# Varying a nanobody against a bacterial SnoaL-like protein

The target is a bacterial protein containing a SnoaL-like domain.

Target sequence: MHQHSTAALDTALAYHRAWTGRDFDTAMRHVAGGIVCHAPAGRIDGADAFRAFMEPFSRILVGSAVLSAFGDATTALLMYDTETVPVPHAPAAEHLTVHDGRITQLRIIFDRTPFEQARTARDEGKL

Starting nanobody: QVQLVETGGGLVQPGGSLRLSCTASGFTYRILASYWVRQAPGKGLEWLSEIKEKSGKTSYADSVKGRFTISRDNAKNTLYLQMNSLQPDDTAVYFCAKLVLLNEETQRTRSYWGQGTQVTVSS

The predicted pose of the binder on its target:
Amino acid sequence: MHQHSTAALDTALAYHRAWTGRDFDTAMRHVAGGIVCHAPAGRIDGADAFRAFMEPFSRILVGSAVLSAFGDATTALLMYDTETVPVPHAPAAEHLTVHDGRITQLRIIFDRTPFEQARTARDEGKL
Amino acid sequence: QVQLVETGGGLVQPGGSLRLSCTASGFTYRILASYWVRQAPGKGLEWLSEIKEKSGKTSYADSVKGRFTISRDNAKNTLYLQMNSLQPDDTAVYFCAKLVLLNEETQRTRSYWGQGTQVTVSS
């Protein structure tokens, strides 16, 4: 009988709770210095760039709920709903790779078109 | 029953100042952050500033940084937005909001909003 492990899921959920609760210092404790993040707009390398990408997004978050979360020792998958300013319904999914209790890769899937449309309408590029 | 009530809006000349207040009552859930957003005529909502409940750390949108200051008085259960150097582009309905944690197991969060207060910057 194989030993079941959810170490990556536990890390991903701790990270998710922290950033959706606007505690980004705690969220970054789960993130590796050399993280590679694949977002719809492109690749983001390193913890500093990752924080610069994600922390502003957490500020526009006005509500969220986890739909499903699964994982094993090294991989986690989360699907969640967000409500944001300026996009009131923005579902997302994340595939996370975890090594030594830290996220080393993160692929984020979401529809960025509504965010781009909102930024164009504001003429300031804020999102 | 949860309530947020904004006050302090009005008509002000360019370069002028206003202080908005937001008084909260009826909250039973854990508050994670308190924040201000605005909606200009014919435009979408714009996040302006927040204060995190536990740490008290503040953050600002680039469009208002240096001109607006968020603060709070926990004894009065009141959130403030001091707005200086106001320009016509700052004309909007201003809303206060609080992000709360509804359920720790499901990680469900929700924001509660006031009804807004009008700020008009005009000659």
């Amino acid at each position: 009988m194989h030993q079941h492990s959810t170490a990556a899921l536990d890390t991903a959920l701790a990270y998710h709770r922290a950033w959706t609760g606007r505690d980004f210092d705690t969220a970054m404790r789960h993130v590796a210095g050399g993280i590679v993040c694949h977002a719809p707009a492109g690749r983001i390398d390193g913890a500093d760039a990752f924080r610069a990408f994600m922390e502003p997004f957490s500020r526009i978050l006005v509500g969220s709920a986890v739909l499903s979360a699964f994982g094993d020792a090294t991989t986690a998958l989360l699907m969640y709903d967000t409500e944001t300013v300026p996009v009131p319904h923005a579902p997302a999914a994340e595939h996370l790779t975890v090594h030594d209790g830290r996220i080393t890769q993160l692929r984020i899937i979401f529809d960025r078109t509504p965010f781009e449309q909102a930024r164009t309408a504001r003429d300031e590029g804020k999102l | 029953q949860v309530q947020l009530v904004e006050t302090g809006g009005g008509l002000v000349q360019p370069g002028g100042s206003l202080r908005l207040s937001c008084t909260a009552s009826g909250f039973t859930y854990r508050i994670l952050a308190s924040y201000w957003v605005r909606q200009a005529p014919g435009k979408g909502l714009e996040w302006l500033s927040e204060i995190k409940e536990k740490s008290g750390k503040t953050s600002y949108a680039d469009s208002v940084k240096g001109r607006f200051t968020i603060s709070r008085d926990n004894a009065k259960n009141t959130l403030y937005l001091q707005m200086n150097s106001l320009q016509p582009d700052d004309t909007a309905v201003y809303f206060c909001a609080k992000l709360v944690l509804l359920n720790e197991e499901t990680q469900r969060t929700r924001s509660y909003w006031g009804q807004g207060t009008q700020v008009t910057v005009s000659s």

The site has two main parts. One centers on target R22, a loop arginine between G21 and D23, whose long side chain offers both a packing surface and a charged tip. The other is the target strand from V62 to V66, whose backbone is available for hydrogen bonding. Target R17 and R59, both in helices, and the loop residue V85 border these features.

In the starting nanobody, A33 and Y35 of CDR1, E50 and K52 of CDR2, and L99 of CDR3 surround target R22. CDR3 also pairs with the target strand through T109 and S111, while framework residues L45, W47 and W113 add packing. Positions count from 1 along these sequences, not by Kabat or IMGT, and residues belong to the binder unless identified as the target's.

All structures here are predictions, and designs are ranked by a computational score rather than by experiment.

## Trial 1: Y35G, R108D and T109I

This variant ranked worse than the start and gave no confident pose. Y35 had packed on target R22 and V62, R108 had rested on target A65, and T109 had hydrogen-bonded to target S64. Glycine removes the ring, aspartate reverses a charge and isoleucine lacks a hydroxyl, so contacts with both parts of the site may have suffered.

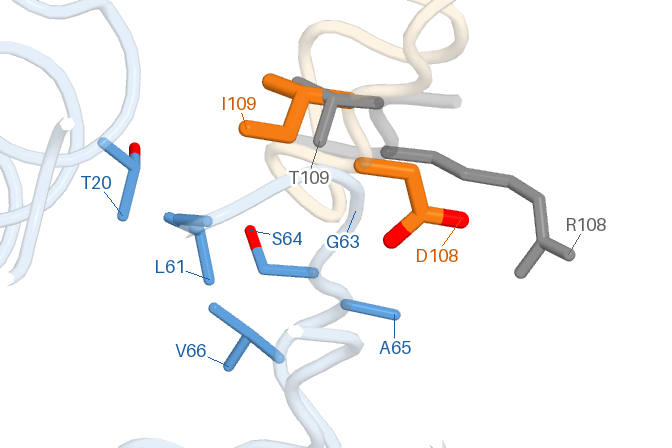
T109I and R108D are shown by the target strand; in all close-ups, old side chains are gray, new ones orange and target residues blue. Throughout, dashed lines are the polar contacts of just the one model drawn; the text counts only contacts that most of the models share.

## Trial 2: K57N

This CDR2 edit ranked about the same as the start, which remained the best. Neither lysine nor asparagine made a steady contact, which probably explains the tolerance. Elsewhere, Q107 stopped packing on target V66 with little apparent consequence.

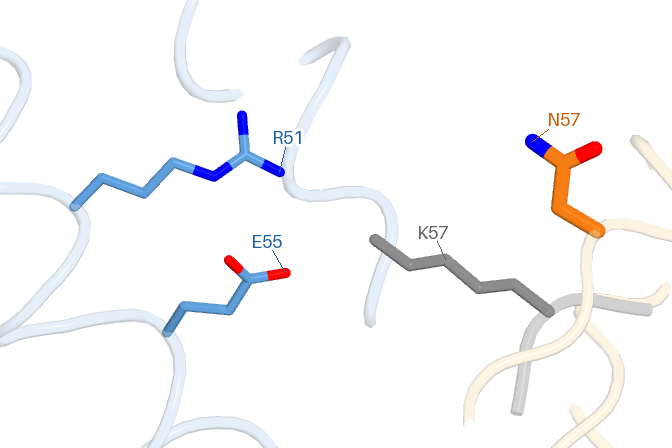
K57N is shown with target R51 and E55.

## Trial 3: A33E, K52W and S59E

The combination ranked far worse than the start. A33 and K52 had packed on target R22, while binder S59 only grazed target R59. Glutamates might seem natural partners for these arginines, but salt bridges require room and suitable geometry. Enlarging two residues around target R22 may have crowded it, although no confident pose emerged to show this.

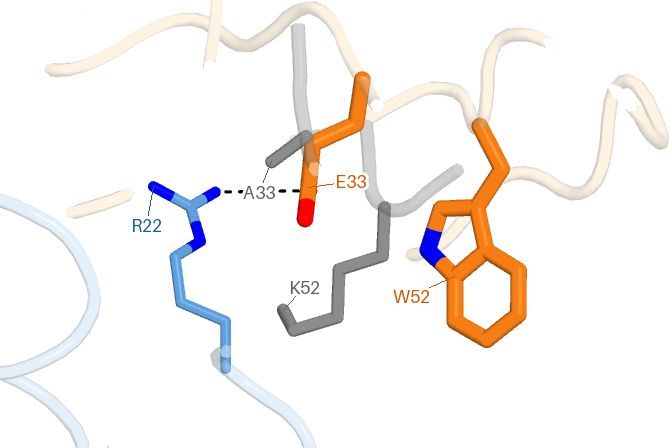
K52W and A33E are shown with target R22.

## Trial 4: L32T, Y35R, T106P and R110K

These edits ranked worse than the start, again without a confident pose. L32, T106 and R110 had barely reached the target, whereas Y35 lay against target R22 and V62. Arginine at 35 could repel target R22, and proline could constrain CDR3 beside the strand. The two possibilities cannot be separated here.

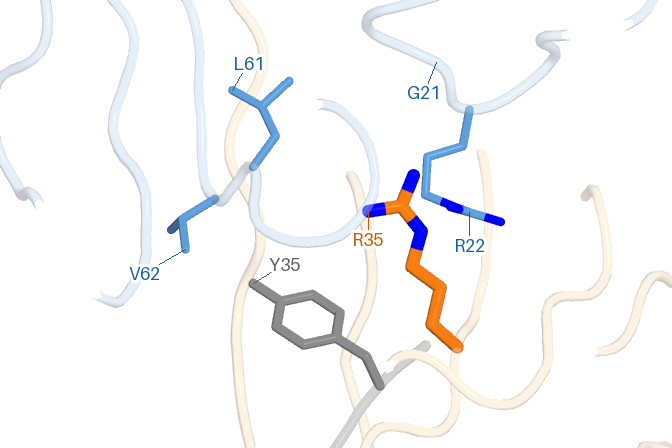
Y35R is shown with target G21, R22, L61 and V62.

## Trial 5: K52D, K57W and S59W

This CDR2 variant ranked worse than the start and could not be placed confidently. Aspartate complements the charge of target R22 but lacks the long hydrocarbon stem that K52 could pack against it. The tryptophans add bulk at positions that previously made little or no contact. Either lost packing or crowding could account for the decline.

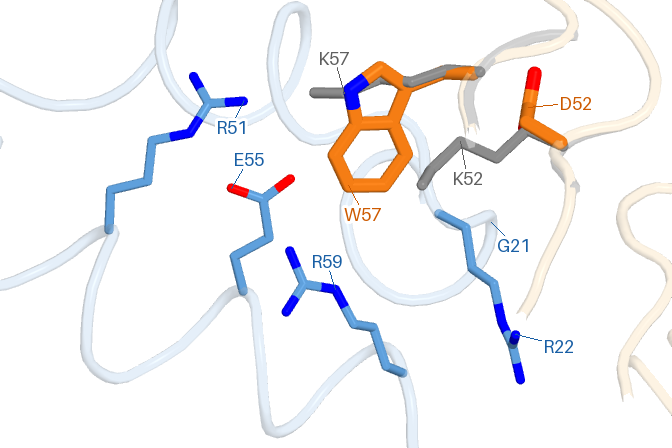
K57W and K52D are shown with the variant laid onto the earlier design's pose.

## Trial 6: K52L

This single edit ranked far better than the start and became the best. Lysine had packed on target R22, bringing two positive side chains together. Leucine kept that contact and also packed on target D23. The likely advantage is a nonpolar surface against the arginine without the repulsion.

Contacts shifted in CDR3 as well. Q107 gained hydrogen bonds to the backbone of target L13 and R17, while S111 lost one hydrogen bond to target V62 but retained its backbone pairing.

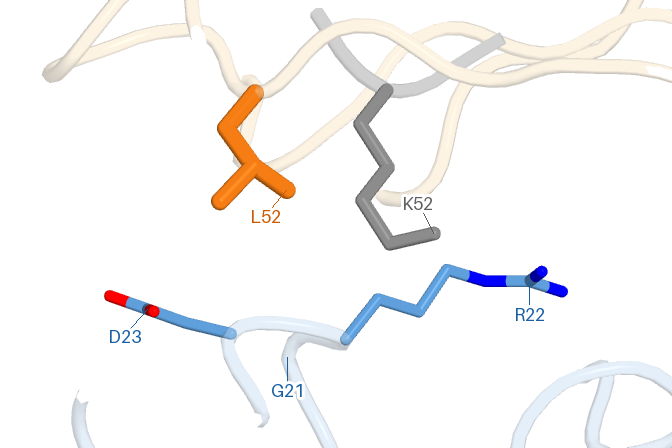
K52L is shown with target G21, R22 and D23.

## Trial 7: A33Q, T106W, R110M and S111F

This set ranked far worse than the K52L design and had no confident pose. T106 and S111 had paired with the backbone of target V66 and V62, at opposite ends of the strand. Large aromatic groups may obstruct that close approach, and glutamine may not fit where A33 met target R22. R110 had only brushed the strand.

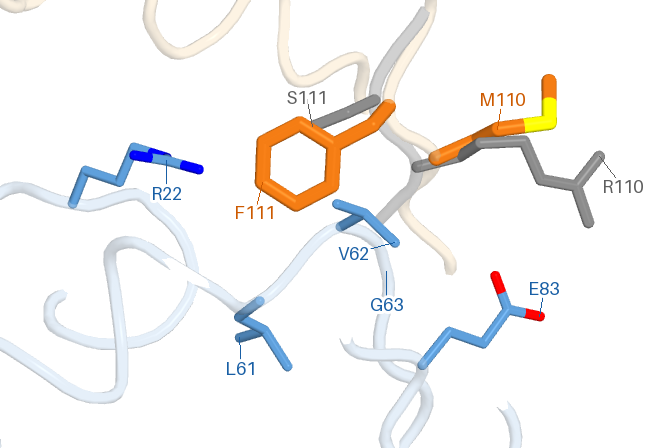
S111F and R110M are shown with the variant superimposed on the earlier design's pose.

## Trial 8: Y35D, L52F and R108F

This variant also ranked far worse than the K52L design, with no confident pose. Y35 had supplied both packing and a hydrogen bond to target R22, a combination the short aspartate is unlikely to reproduce. Rigid phenylalanine rings may also fit poorly where L52 met target R22 and D23, or where R108 met target A65.

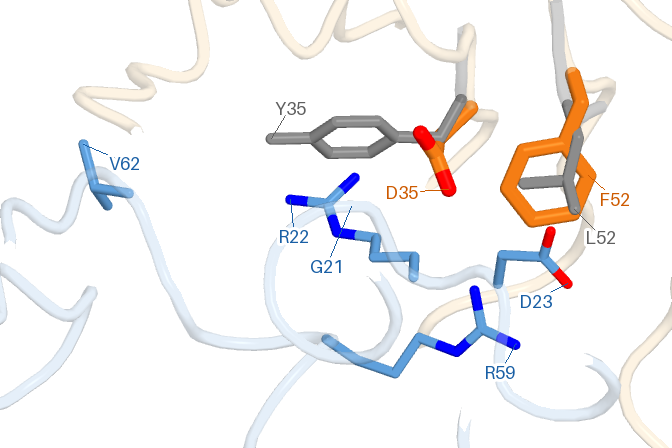
L52F and Y35D are shown with target G21, R22, D23, R59 and V62.

## Trial 9: T106D, Q107L and R110F

These CDR3 edits ranked better than the K52L design, giving a new best. D106 preserved the backbone bond to target V66. L107 gave up glutamine's hydrogen bonds to target L13 and R17 but still packed on target R17 and V66. F110, like arginine, barely touched target V62 and G63.

Elsewhere, L32 gained packing on target G21 and W47 a hydrogen bond to the backbone of target R59. Y35 traded its contacts with target R22 for packing on target V62, and L45 left target V85. Leucine plausibly suits a surface made of valine and an arginine stem, but no single edit can be credited.

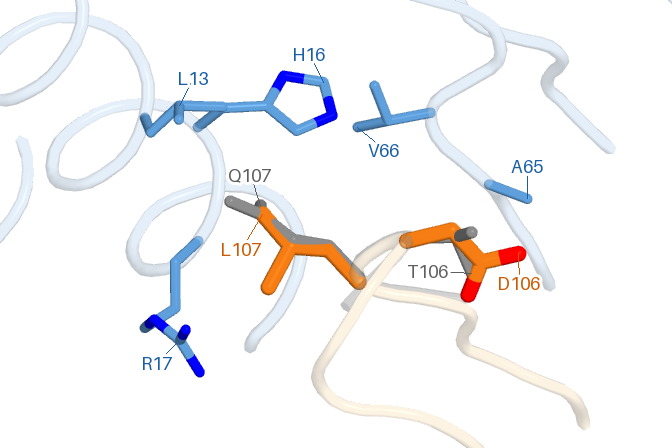
Q107L and T106D are shown with target L13, H16, R17, A65 and V66.

## Trial 10: L32M, D106G and R108N

The variant ranked worse than the trial 9 design. M32 still packed on target G21 and N108 on target A65, but G106 lost the backbone bond to target V66 and only grazed target R17 and T20. The salt bridge from E104 to target R17 also disappeared, although W113 gained packing on target V62. Glycine's flexibility may have loosened this end of CDR3.

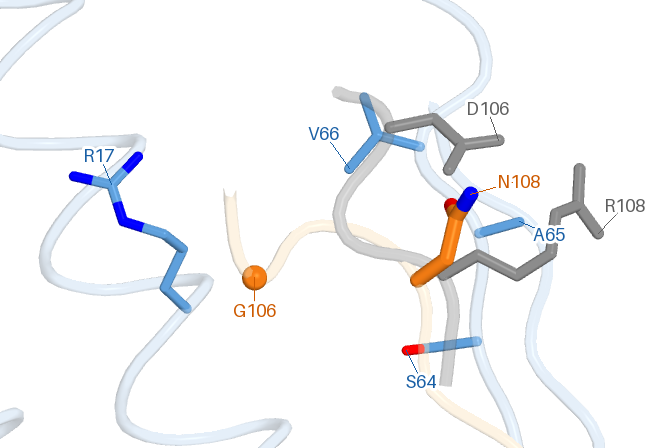
R108N and D106G are shown with target R17, S64, A65 and V66.

## Trial 11: I31T, D106T, T109V and S111M

This combination ranked worse than the trial 9 design, even though positions 106, 109 and 111 all kept their backbone pairing. Position 31 made no steady contact in either form. V109 packed on target T20 and M111 on target V62, but the additional hydrogen bonds from T109 and S111 were gone.

W47 left target R59 for target V62, Y35 lost its packing on that valine, and K54 gained a salt bridge to target D23. The larger methionine may have displaced its neighbors, though its effect is not isolated.

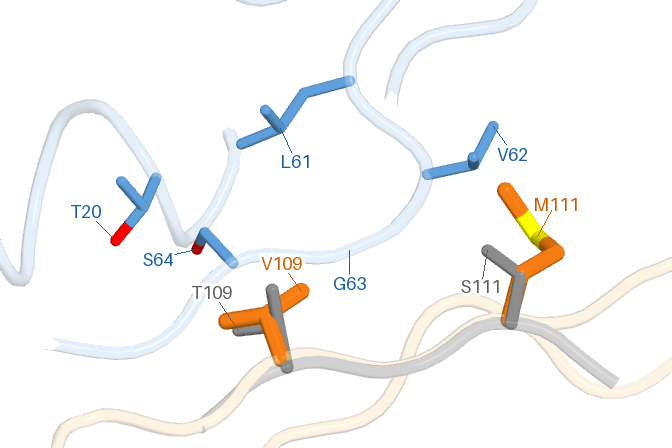
T109V and S111M are shown with target T20 and L61 through S64.

## Trial 12: Y35W, L99S, D106P and R108S

These edits ranked far worse than the trial 9 design and yielded no confident pose. L99 had linked the two parts of the site by packing on target R22 and V62, a role poorly suited to small, polar serine. Proline may distort the pairing with target V66, tryptophan may crowd target V62, and S108 offers less surface to target A65.

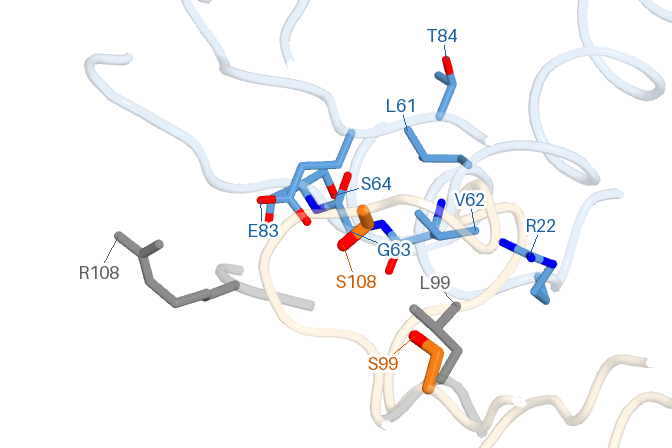
L99S and R108S are shown with the variant placed on the earlier design's pose.

## Trial 13: F110R

Restoring arginine ranked about the same, so the trial 9 design stayed the best. Both side chains barely touched target V62 and G63. Y35 switched from target V62 to target R22, and L45 and W113 gained packing, while L32 lost its packing and W47 its hydrogen bond. The even result suggests that phenylalanine contributed little to the rise in trial 9.

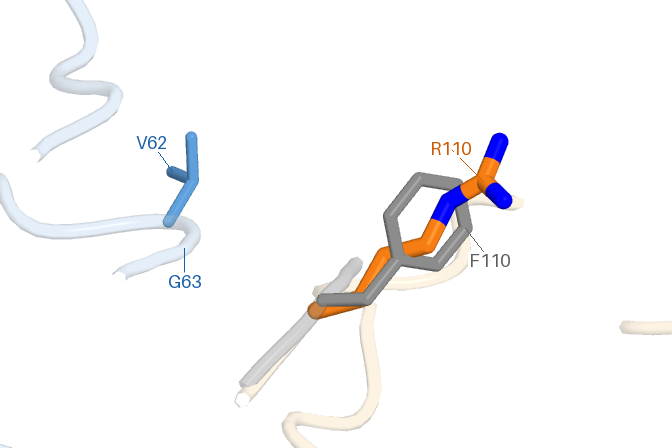
F110R is shown with target V62 and G63.

## Trial 14: T109V

This edit ranked about level with the trial 9 design and did not replace it. Valine resembles threonine in shape, with a methyl in place of the hydroxyl. It kept the backbone pairing with target S64 and exchanged the other hydrogen bonds for packing on target G63 and S64. W113 also gained packing on target V62. The hydroxyl at 109 therefore appears dispensable.

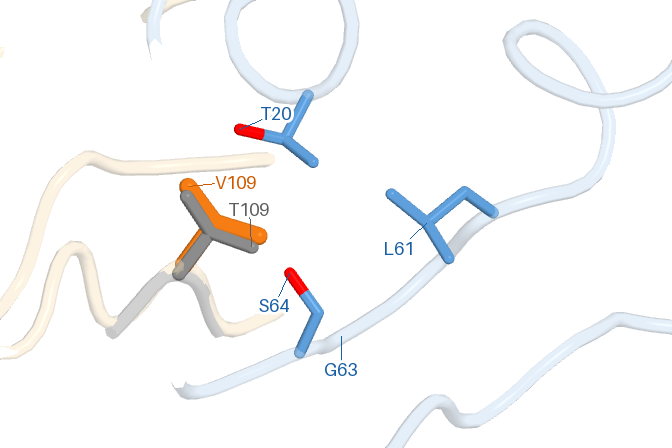
T109V is shown with target T20, L61, G63 and S64.

## Trial 15: E50Q, D106T, T109V and F110R

This variant ranked better than the trial 9 design and replaced it. E50 had formed a salt bridge with target R22 and packed on target R59. Q50 instead packed on target R22 and hydrogen-bonded to both its side chain and its backbone. T106 and V109 maintained the strand pairing, and R110 remained peripheral.

Y35 left target V62 and regained its packing and hydrogen bond with target R22, while L45 returned to target V85. L32 lost its packing and W47 its hydrogen bond. Glutamine can both donate and accept hydrogen bonds, which may suit this loop. Since T109V and F110R were each neutral alone, E50Q is a plausible contributor, but D106T or a joint effect cannot be excluded.

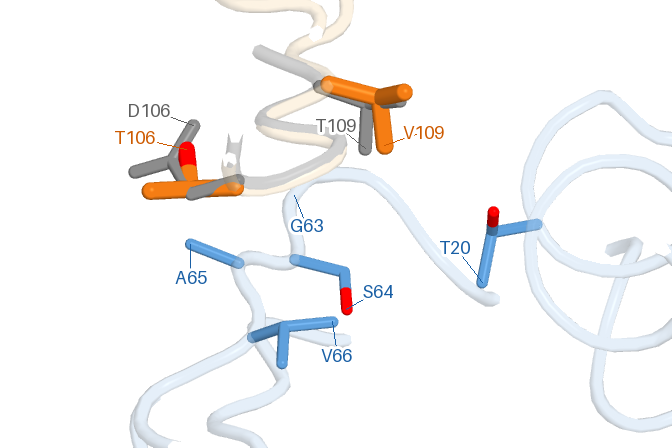
T109V and D106T are shown with target T20 and G63 through V66.

## The final design and what the target favors

The trial 15 design is the overall best. It ranked far better than the start, has a confident predicted interface, and carries four net changes: E50Q, K52L, Q107L and T109V.

Final nanobody: QVQLVETGGGLVQPGGSLRLSCTASGFTYRILASYWVRQAPGKGLEWLSQILEKSGKTSYADSVKGRFTISRDNAKNTLYLQMNSLQPDDTAVYFCAKLVLLNEETLRVRSYWGQGTQVTVSS

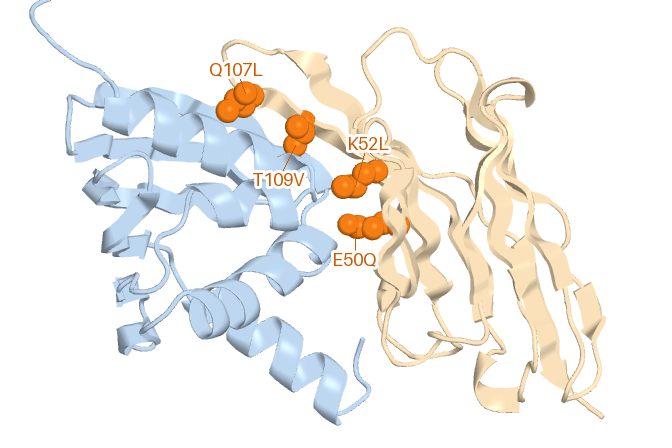
The whole final complex is shown with the target pale blue, the binder pale orange and the side chains that differ from the start as orange spheres.

The predictions favor surrounding target R22 with uncharged side chains: leucines at 52 and 99 for packing, and Y35 and Q50 for packing combined with hydrogen bonds. Leucine at 52 has the clearest support, since it raised the rank on its own. Every variant that added an acidic residue at 33, 35 or 52 ranked lower, though each carried other edits.

Along the strand, the favored designs pair binder positions 106, 109 and 111 with the backbone of target V66, S64 and V62. Threonine or aspartate serves at 106, threonine or valine at 109, and the small serine at 111. Between them, L107 packs on target R17 and V66, and R108 on target A65, while position 110 accepts arginine or phenylalanine.

At the edges, the hydrophobic L45, W47 and W113 together cover target V85, R59 and V62, and E104 forms a salt bridge with target R17. K57 pairs with target D25 but also lies near the like charge of target R51, so its value is uncertain.

The evidence on what to avoid comes from combined edits and is less direct. It argues against replacing Y35, shrinking L99, placing aromatic rings at 52, putting glycine or proline at 106, or enlarging S111. Overall, the predictions favor a close, neutral fit around target R22 and a CDR3 backbone that stays paired with the target strand.